Researcher: The target is a DUF6948 domain-containing protein from Fibrobacter, and the sequence may be only one domain of it.
Target: MENEKKNAVYVICRGYYCGVHAGYIKEREGNHVVLNEARRLWKWKAAKGISLSEVAKYGIDASGSRVCTKCGEIWLGDVYEVIPCTGAARKTIEEAADADVG
The binder is an antibody Fv, one heavy chain (HC) and one light chain (LC), each numbered straight along its sequence.
Starting design: VH: EVQLVESGGGLVQPKGSLKLSCAASGFTFSKYPMNWVRQAPGKGLEWVARIETYRGRYVTYYADSVKDRFTISRDDSQSMLYLQMNNLKTEDTAMYYCVRMGGRYWGQGTSVTVSS VL: DIQMTQSPASLSASVGETVTITCRASGNISIFLAWFQQKQGKSPQLLVYNAANLADGVPSRFSGSGSGTQYSLKINSLQPEDFGSYYCQHKYSNPGTFGGGTKLEIK

This is the structural model for those sequences.
Amino acid sequence: MENEKKNAVYVICRGYYCGVHAGYIKEREGNHVVLNEARRLWKWKAAKGISLSEVAKYGIDASGSRVCTKCGEIWLGDVYEVIPCTGAARKTIEEAADADVG
Amino acid sequence: EVQLVESGGGLVQPKGSLKLSCAASGFTFSKYPMNWVRQAPGKGLEWVARIETYRGRYVTYYADSVKDRFTISRDDSQSMLYLQMNNLKTEDTAMYYCVRMGGRYWGQGTSVTVSS
Amino acid sequence: DIQMTQSPASLSASVGETVTITCRASGNISIFLAWFQQKQGKSPQLLVYNAANLADGVPSRFSGSGSGTQYSLKINSLQPEDFGSYYCQHKYSNPGTFGGGTKLEIK
């Protein structure tokens, strides 16, 4: 378990209904993804560029983004896009403050 | 402890039908997409079918070799996975495995022989 | 559908040797490739998932690598219990197809 978490790839997942999440990929098969240490990207602004691909490469602009509280494990059933993140991009997402919804 | 136990294999003639079952225990069955994988004698592994839940409905997928002849289904209340096999051919002869999403857990398999 | 080409189909090696098995995908599968070991008369067992992550209980002499379309499984210092058949499977899309297999035999 610790080995699997330590070696896991950090990804961004986009689903049609479940929205956008970032976390360490535990499993993927077809449209189903299980993430560890997941955070929902309620709103994202790329540090450079405009797309989730650029978020995965360059990270988020934290001031223009809203990143939700981390959850330990989340099961996503409608993921149609999974993008591995760079270490730099991961850091911007993991270090983002919890968004205050209001 | 996760367990998957297949049953219902046997000897059947070409064009016949057979229904395989897989009894699951040790995990929340309804949460997991499930697969059938087969292996012909002396041959490699071949994915056969997959069933998953999407927004309260089952979605099914089939290998081209079995499409329109095989039907995958499940009963989440009884933790059972099924494979209905119709119009069987000799090339369907194989060991059939029940496999949970991720591939970490496989049943022991049930043998199907299609022969005159 | 994405096809997996696995090589070699068979391989002979001695205990203590290091071997490498490869799989090539006909299209990009990112990192979503798993490796399975099957000993004679037994069900397959997961060795590696997501290209490089070892499943729990798998010895560290096994390692996976690759991305895109090219993937490898390396077994260092072969042990008697490592002989058997090996299969890759992509999990990138439906269907998740298997490679043709590699039979690893004692020399």
What does the binding site look like?

Modeller: It is a mostly stranded surface with a helix beside it. The strands offer Ile25 through Glu29, His32, Val34, Glu73, Trp75, Val82 and Pro84. The helix adds Glu2 to Asn7, and Tyr17, Gly77 and Asp78 sit in loops. So there are many acidic groups, with greasy patches between them.

Researcher: How does the starting design cover that?

Modeller: The heavy chain centers on target Glu29, which HC Arg50 meets with a salt bridge and HC Asn35 with a hydrogen bond. HC Lys31 and HC Tyr32 pack on Trp75. The light chain lays LC Phe32 on Ile25, Arg28 and Val82, and LC Lys91 forms another salt bridge with Glu29. All of this is computed: the structures are models, and whether a swap helps or hurts binding is a prediction that no measurement has confirmed.

Researcher: Start with LC Y92L, in CDR-L3. Tyr92 uses its backbone to hydrogen-bond target Arg28. Could losing the tyrosine cost the binder some of its grip?

Modeller: No, the grip is predicted to stay about as it is, so the working design keeps Tyr92. Leu92 makes the same backbone hydrogen bond to Arg28. That bond doesn't depend on the tyrosine ring, which probably explains why the swap matters so little.

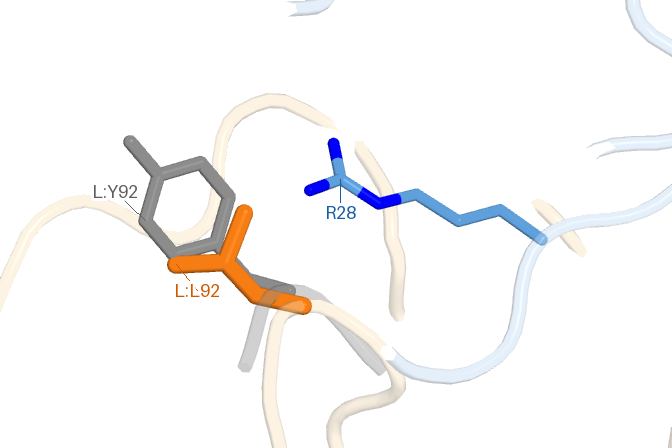
LC Y92L beside target Arg28, with the old side chain in gray, the new one in orange and the target in blue. Only one of the repeated predictions is pictured each time, with dashes for its possible hydrogen bonds; the discussion ignores those that don't recur across predictions.

Researcher: Next, a pair: LC F32Q in CDR-L1 with LC Y92E. Phe32 packs on Ile25, Arg28 and Val82, and Tyr92 has its backbone bond to Arg28. Does the pair give better affinity than the working design has?

Modeller: No, poorer affinity is predicted, and neither swap is kept. The model doesn't place either new residue reliably, so there are no new contacts to read. Polar glutamine is likely a poor stand-in for phenylalanine against Ile25 and Val82, but the pair can't show which swap does the harm.

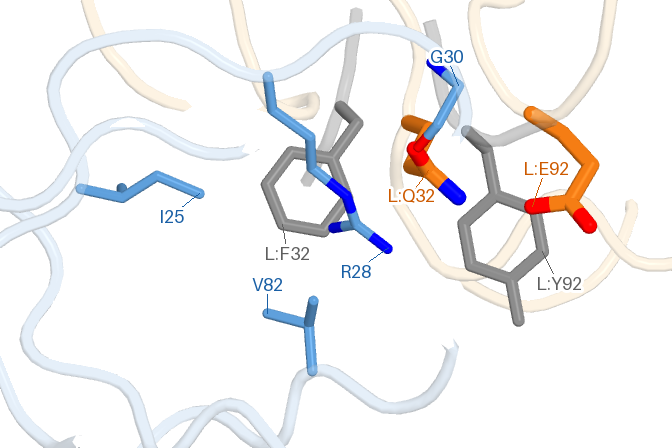
LC F32Q and LC Y92E near target Ile25, Arg28, Gly30 and Val82.

Researcher: True or false: relative to the working design, HC G102Y with LC N53R would favor binding. Gly102, in CDR-H3, hydrogen-bonds Glu29 through its backbone, and Asn53, in CDR-L2, packs on Asn7.

Modeller: False; the pair is predicted to disfavor binding, and the working design stands. Neither new side chain settles into a dependable position. Tyrosine is far bulkier than glycine and may not fit so close to the target, though the arginine could share the blame.

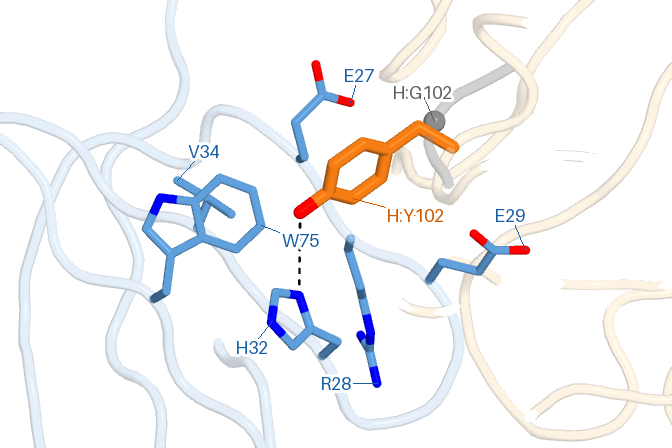
HC G102Y near target Glu27, Arg28, Glu29, His32, Val34 and Trp75.

Researcher: Now LC S30Q in CDR-L1 with LC Y49N in the framework. Ser30 only just reaches Pro84, while Tyr49 packs on Glu4. My supervisor wants this checked: is that version a better binder than the working design?

Modeller: Yes, it's predicted to be the better binder, and both swaps carry forward. The Gln30 side chain hydrogen-bonds Arg28 and the backbone of Val82. The Asn49 side chain bonds to Glu27 and to the backbone of Lys26. LC Lys91 also shifts its salt bridge from Glu29 to Glu27. The new polar groups probably help by finding hydrogen-bonding partners, but the two swaps aren't separated.

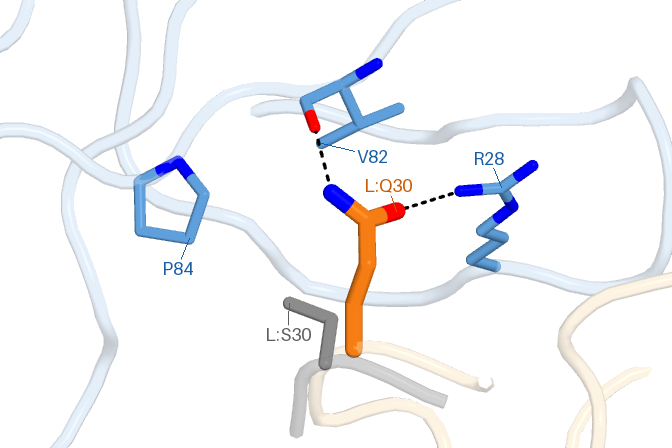
LC S30Q near target Arg28, Val82 and Pro84.

Researcher: With those in place, how would LC F32T alone change the interaction? Phe32 still lies across Ile25, Arg28 and Val82.

Modeller: It's expected to weaken it, so Phe32 stays. Thr32 packs only on Arg28. Some neighbors pick up new packing, LC Ile31 on Pro84 for one, but LC Lys91 loses its salt bridge with Glu27 and LC Tyr92 its backbone bond to Arg28. The likeliest reason is size: threonine is too small to cover what the ring covers.

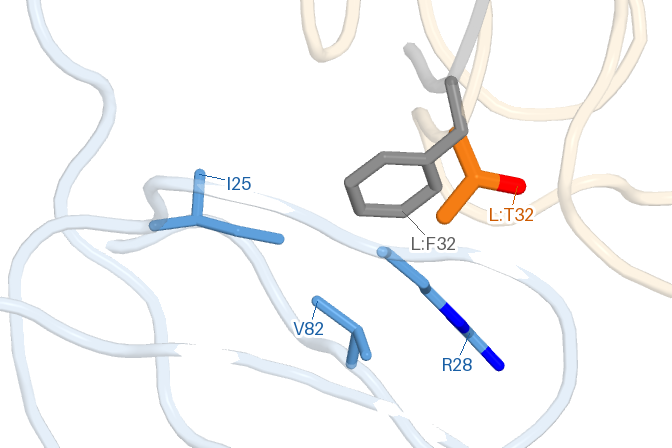
LC F32T near target Ile25, Arg28 and Val82.

Researcher: Then HC G102K with LC Y92F. Gly102 has its backbone bond to Glu29; Tyr92 bonds Arg28 through its backbone and packs on it too. Could this pair cost the binder some of its grip?

Modeller: Yes, the grip is predicted to loosen a great deal, and neither swap is kept. Neither new residue has a trustworthy placement. A lysine near Glu29 might sound attractive on charge alone, so its bulk in place of glycine may be the trouble. That remains a guess, since LC Y92F comes along with it.

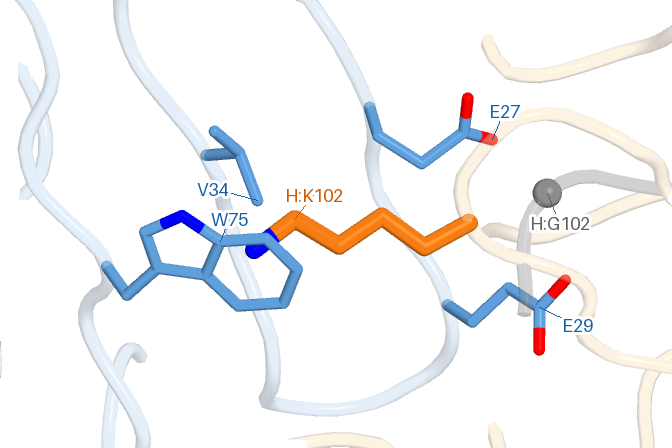
HC G102K, laid onto the earlier design's pose, near target Glu27, Glu29, Val34 and Trp75.

Researcher: Next is HC Y54F in CDR-H2 with LC I31F in CDR-L1. Tyr54 makes only slight contact with Tyr17, Gly77 and Asp78, and Ile31 packs on Val9. Does this pair give better affinity than the working design has?

Modeller: Yes, better affinity is predicted, and both phenylalanines join the working design. Phe54 now packs on Tyr17 and Asp78, and Phe31 covers Pro84 as well as Val9. LC Gln30 gives up its bond to Arg28. The added aromatic packing plausibly outweighs that loss, though the pair doesn't say which ring matters more.

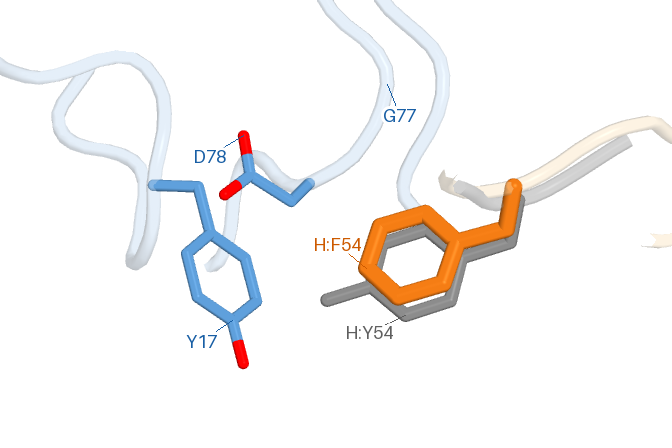
HC Y54F near target Tyr17, Gly77 and Asp78.

Researcher: True or false: HC P33V with HC T53K would favor binding relative to the working design. Pro33 packs on His32, and Thr53 just grazes it.

Modeller: False; the pair is predicted to disfavor binding, so both old residues stay. The swapped positions look fine by themselves: Val33 packs on Glu29 and His32, and Lys53 makes a backbone hydrogen bond to His32. The losses are next door. HC Lys31 drops its salt bridge with Glu73, HC Glu52 its bond to His32, and HC Arg50 its side-chain bond to the backbone of Glu29. Those losses may explain the result.

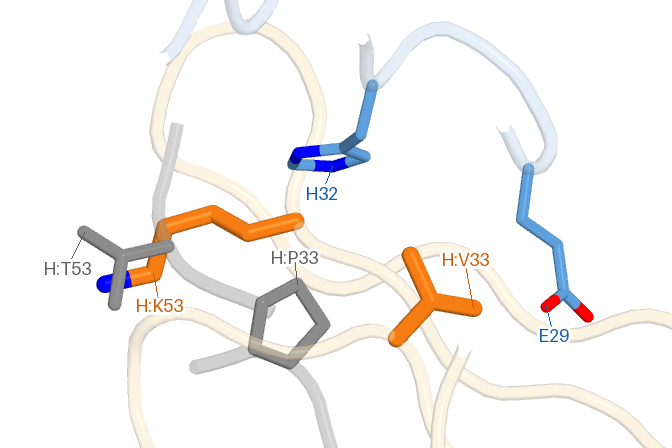
HC P33V and HC T53K near target Glu29 and His32.

Researcher: HC Y32W, on its own. Tyr32 packs on Trp75. My supervisor asks again: is this a better binder than the working design?

Modeller: No, the two are predicted to be about on par, and Tyr32 stays. Trp32 reaches further, packing on Glu27, Val34 and Trp75. Against that, HC Lys31 loses its salt bridge with Glu73 and LC Tyr92 its packing on Arg28. The gains and losses may roughly cancel.

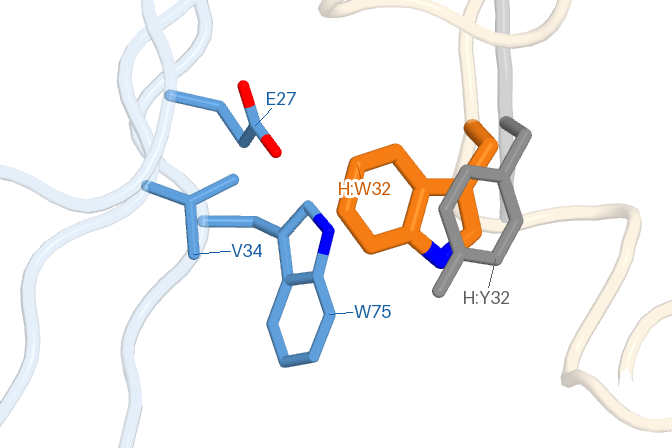
HC Y32W near target Glu27, Val34 and Trp75.

Researcher: How would HC E52Q with HC F54L change the interaction? Glu52 hydrogen-bonds His32 and packs on it, and Phe54 packs on Tyr17 and Asp78.

Modeller: It's predicted to weaken it severely, and neither swap is kept. Gln52 still bonds His32 but no longer packs there. Leu54 has no lasting contact with the target, and HC Arg55 lets go of Tyr17 as well. Leucine has no aromatic ring to set against Tyr17, which may be part of the reason, but E52Q isn't ruled out as a cause.

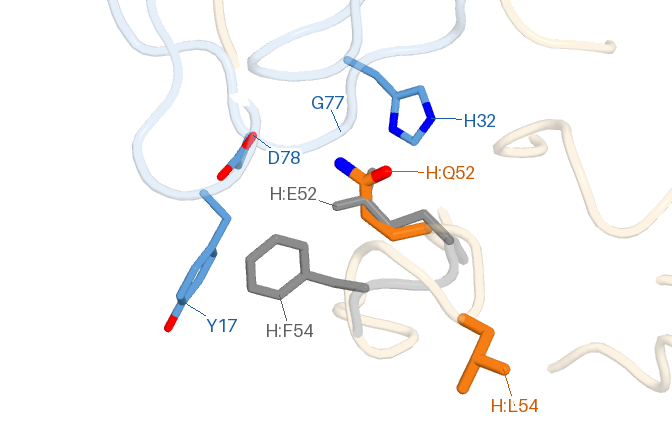
HC E52Q and HC F54L near target Tyr17, His32, Gly77 and Asp78.

Researcher: Back to LC Phe32 on Ile25, Arg28 and Val82, this time with LC F32Y. Could adding one hydroxyl cost the binder some of its grip?

Modeller: Yes, the grip is predicted to loosen a great deal, so Phe32 stays. Tyr32 packs on the same three residues, yet contacts elsewhere go: HC Lys31 to Glu73, HC Phe54 to Tyr17, and LC Gln30 to the backbone of Val82. A polar hydroxyl may sit badly in a largely greasy spot, though the contacts don't prove it.

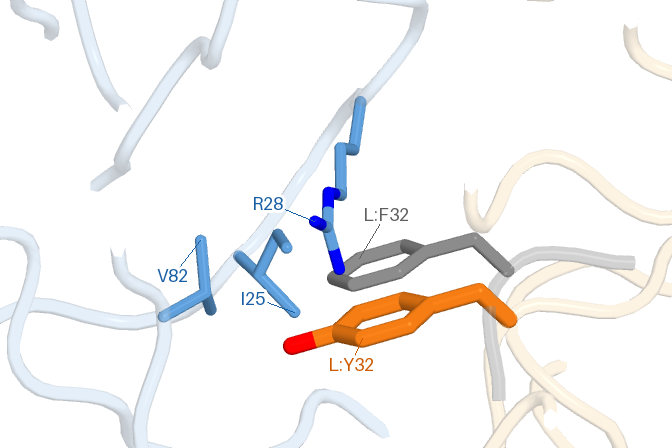
LC F32Y near target Ile25, Arg28 and Val82.

Researcher: HC G103K, in CDR-H3. Gly103 makes only marginal contact with Glu29. Does a lysine there give better affinity than the working design has?

Modeller: No, much poorer affinity is predicted, and Gly103 stays. Lys103 does form a salt bridge with Glu29. But HC Arg50 loses its bond to the backbone of Glu29, HC Lys31 its salt bridge with Glu73, and LC Asn49 its bond to Glu27. HC Arg50 already pairs with Glu29, so a second positive charge there may disturb more than it adds.

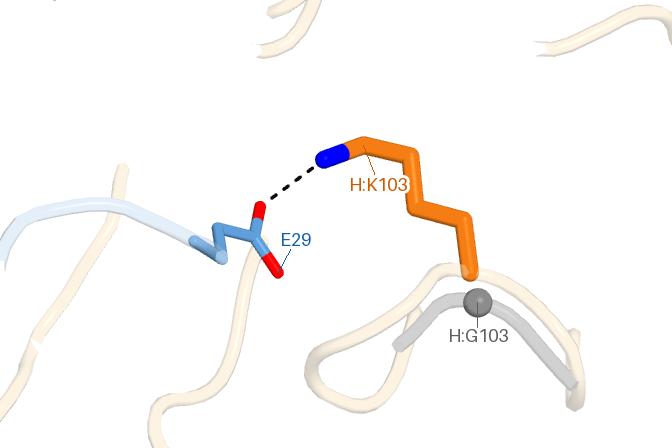
HC G103K near target Glu29.

Researcher: True or false: HC R50Q with LC N49D would favor binding relative to the working design. Arg50 has a salt bridge with Glu29 and a bond to its backbone; Asn49 bonds Glu27 and the backbone of Lys26.

Modeller: False; the pair is predicted to disfavor binding strongly, and both old residues stay. Gln50 keeps a hydrogen bond to Glu29 but has no charge for a salt bridge. Asp49 hardly meets Lys26 and loses Glu27. Removing a positive charge and adding a negative one probably suits this acidic surface badly, though the two effects can't be told apart.

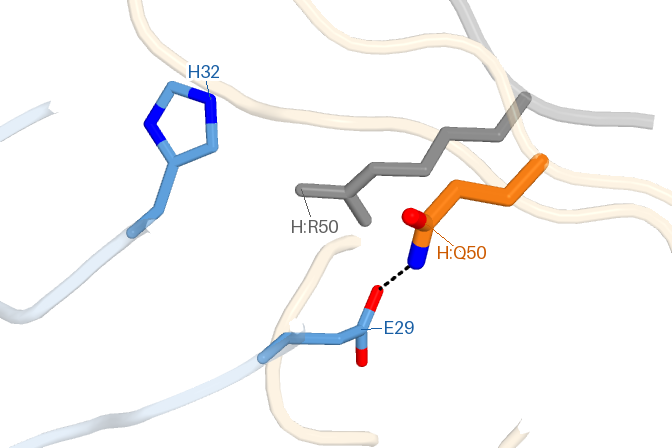
HC R50Q near target Glu29 and His32.

Researcher: HC Y32F with HC G103P. Tyr32 packs on Trp75, and Gly103 has its marginal contact with Glu29. For my supervisor once more: is that version a better binder than the working design?

Modeller: No, it's predicted to be a much poorer binder, and neither swap is kept. Phe32 still packs on Trp75, while Pro103 finds no stable contact. HC Lys31 loses Glu73, HC Glu52 loses His32, and HC Arg50 loses the backbone of Glu29. Proline is much stiffer than glycine and may disturb the loop, but the pair doesn't isolate it.

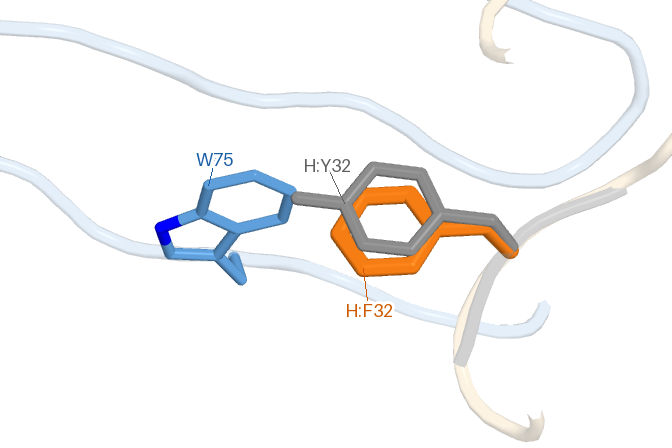
HC Y32F near target Trp75, with the old binder laid onto the new pose.

Researcher: How would HC K31W change the interaction? Lys31 forms a salt bridge with Glu73 and packs on Trp75.

Modeller: It's expected to weaken it, so Lys31 stays. Trp31 still packs on Trp75 but can't form the salt bridge. HC Glu52 also loses His32, HC Phe54 loses Tyr17, and LC Asn49 loses Glu27. The missing charge may contribute, but it can't be the whole story, because HC Y32W loses that same salt bridge and comes out about even.

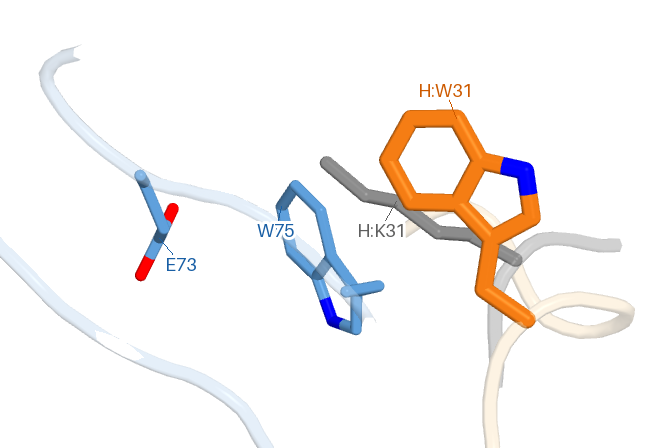
HC K31W near target Glu73 and Trp75.

Researcher: HC G103S puts a small side chain where glycine only brushes Glu29. Could it cost the binder some of its grip?

Modeller: No, the grip is predicted to tighten, and Ser103 joins the working design. It touches Glu29 as lightly as glycine does. The changes lie elsewhere: LC Lys91 moves its salt bridge from Glu27 back to Glu29, and the LC Asp56 side chain now bonds to the backbones of Asn3 and Glu4, though it no longer packs on Glu4. Nothing Ser103 itself touches explains the gain.

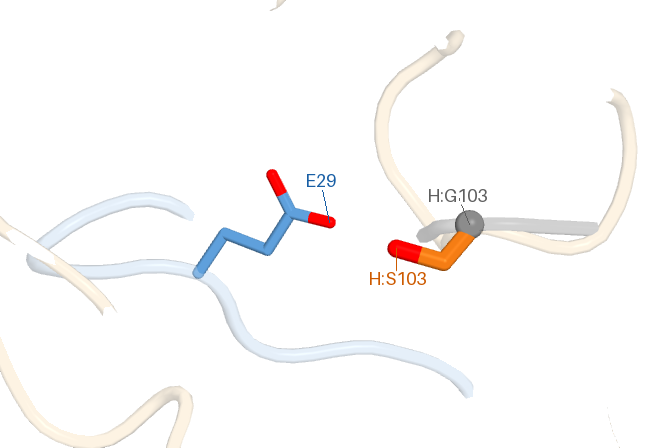
HC G103S near target Glu29.

Researcher: So which design comes out best overall?

Modeller: This one, carrying LC S30Q, LC Y49N, HC Y54F, LC I31F and HC G103S. It's predicted to bind far better than the starting design.
Final design: VH: EVQLVESGGGLVQPKGSLKLSCAASGFTFSKYPMNWVRQAPGKGLEWVARIETFRGRYVTYYADSVKDRFTISRDDSQSMLYLQMNNLKTEDTAMYYCVRMGSRYWGQGTSVTVSS VL: DIQMTQSPASLSASVGETVTITCRASGNIQFFLAWFQQKQGKSPQLLVNNAANLADGVPSRFSGSGSGTQYSLKINSLQPEDFGSYYCQHKYSNPGTFGGGTKLEIK

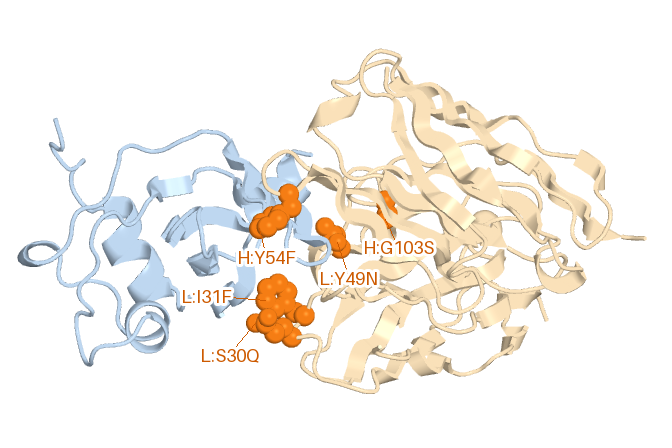
The whole final complex, with the target in pale blue, the binder in pale orange, and the side chains that differ from the start as orange spheres.

Researcher: What does this target want from a binder?

Modeller: The predictions favor positive charge facing the acidic strands. HC Arg50 and LC Lys91 pair with Glu29, HC Arg104 with Glu4 and Glu27, and HC Lys31 with Glu73. Only Lys31 is tested alone, and tryptophan there is predicted to be worse. More charge isn't automatically better, as HC G103K shows.

Researcher: And the greasy patches?

Modeller: They favor aromatic rings. LC Phe32 is the clearest case: threonine and tyrosine each look worse there on their own. Phenylalanine also seems to suit HC 54, against Tyr17, and LC 31, against Val9 and Pro84, but those two arrive together. HC 32 accepts tyrosine or tryptophan against Trp75.

Researcher: Where do polar groups belong, and what should be avoided?

Modeller: Glutamine at LC 30 and asparagine at LC 49 look favorable as a pair, bonding to the strands. In CDR-H3, keep things small: serine is favored at HC 103 and lysine is not, while proline is doubtful. Glycine looks safest at HC 102, though both larger residues there are tried only alongside a light-chain swap. LC 92 tolerates leucine, since its backbone does the bonding. Above all, check the neighbors: several swaps keep or gain contacts at their own position and are still predicted to bind worse.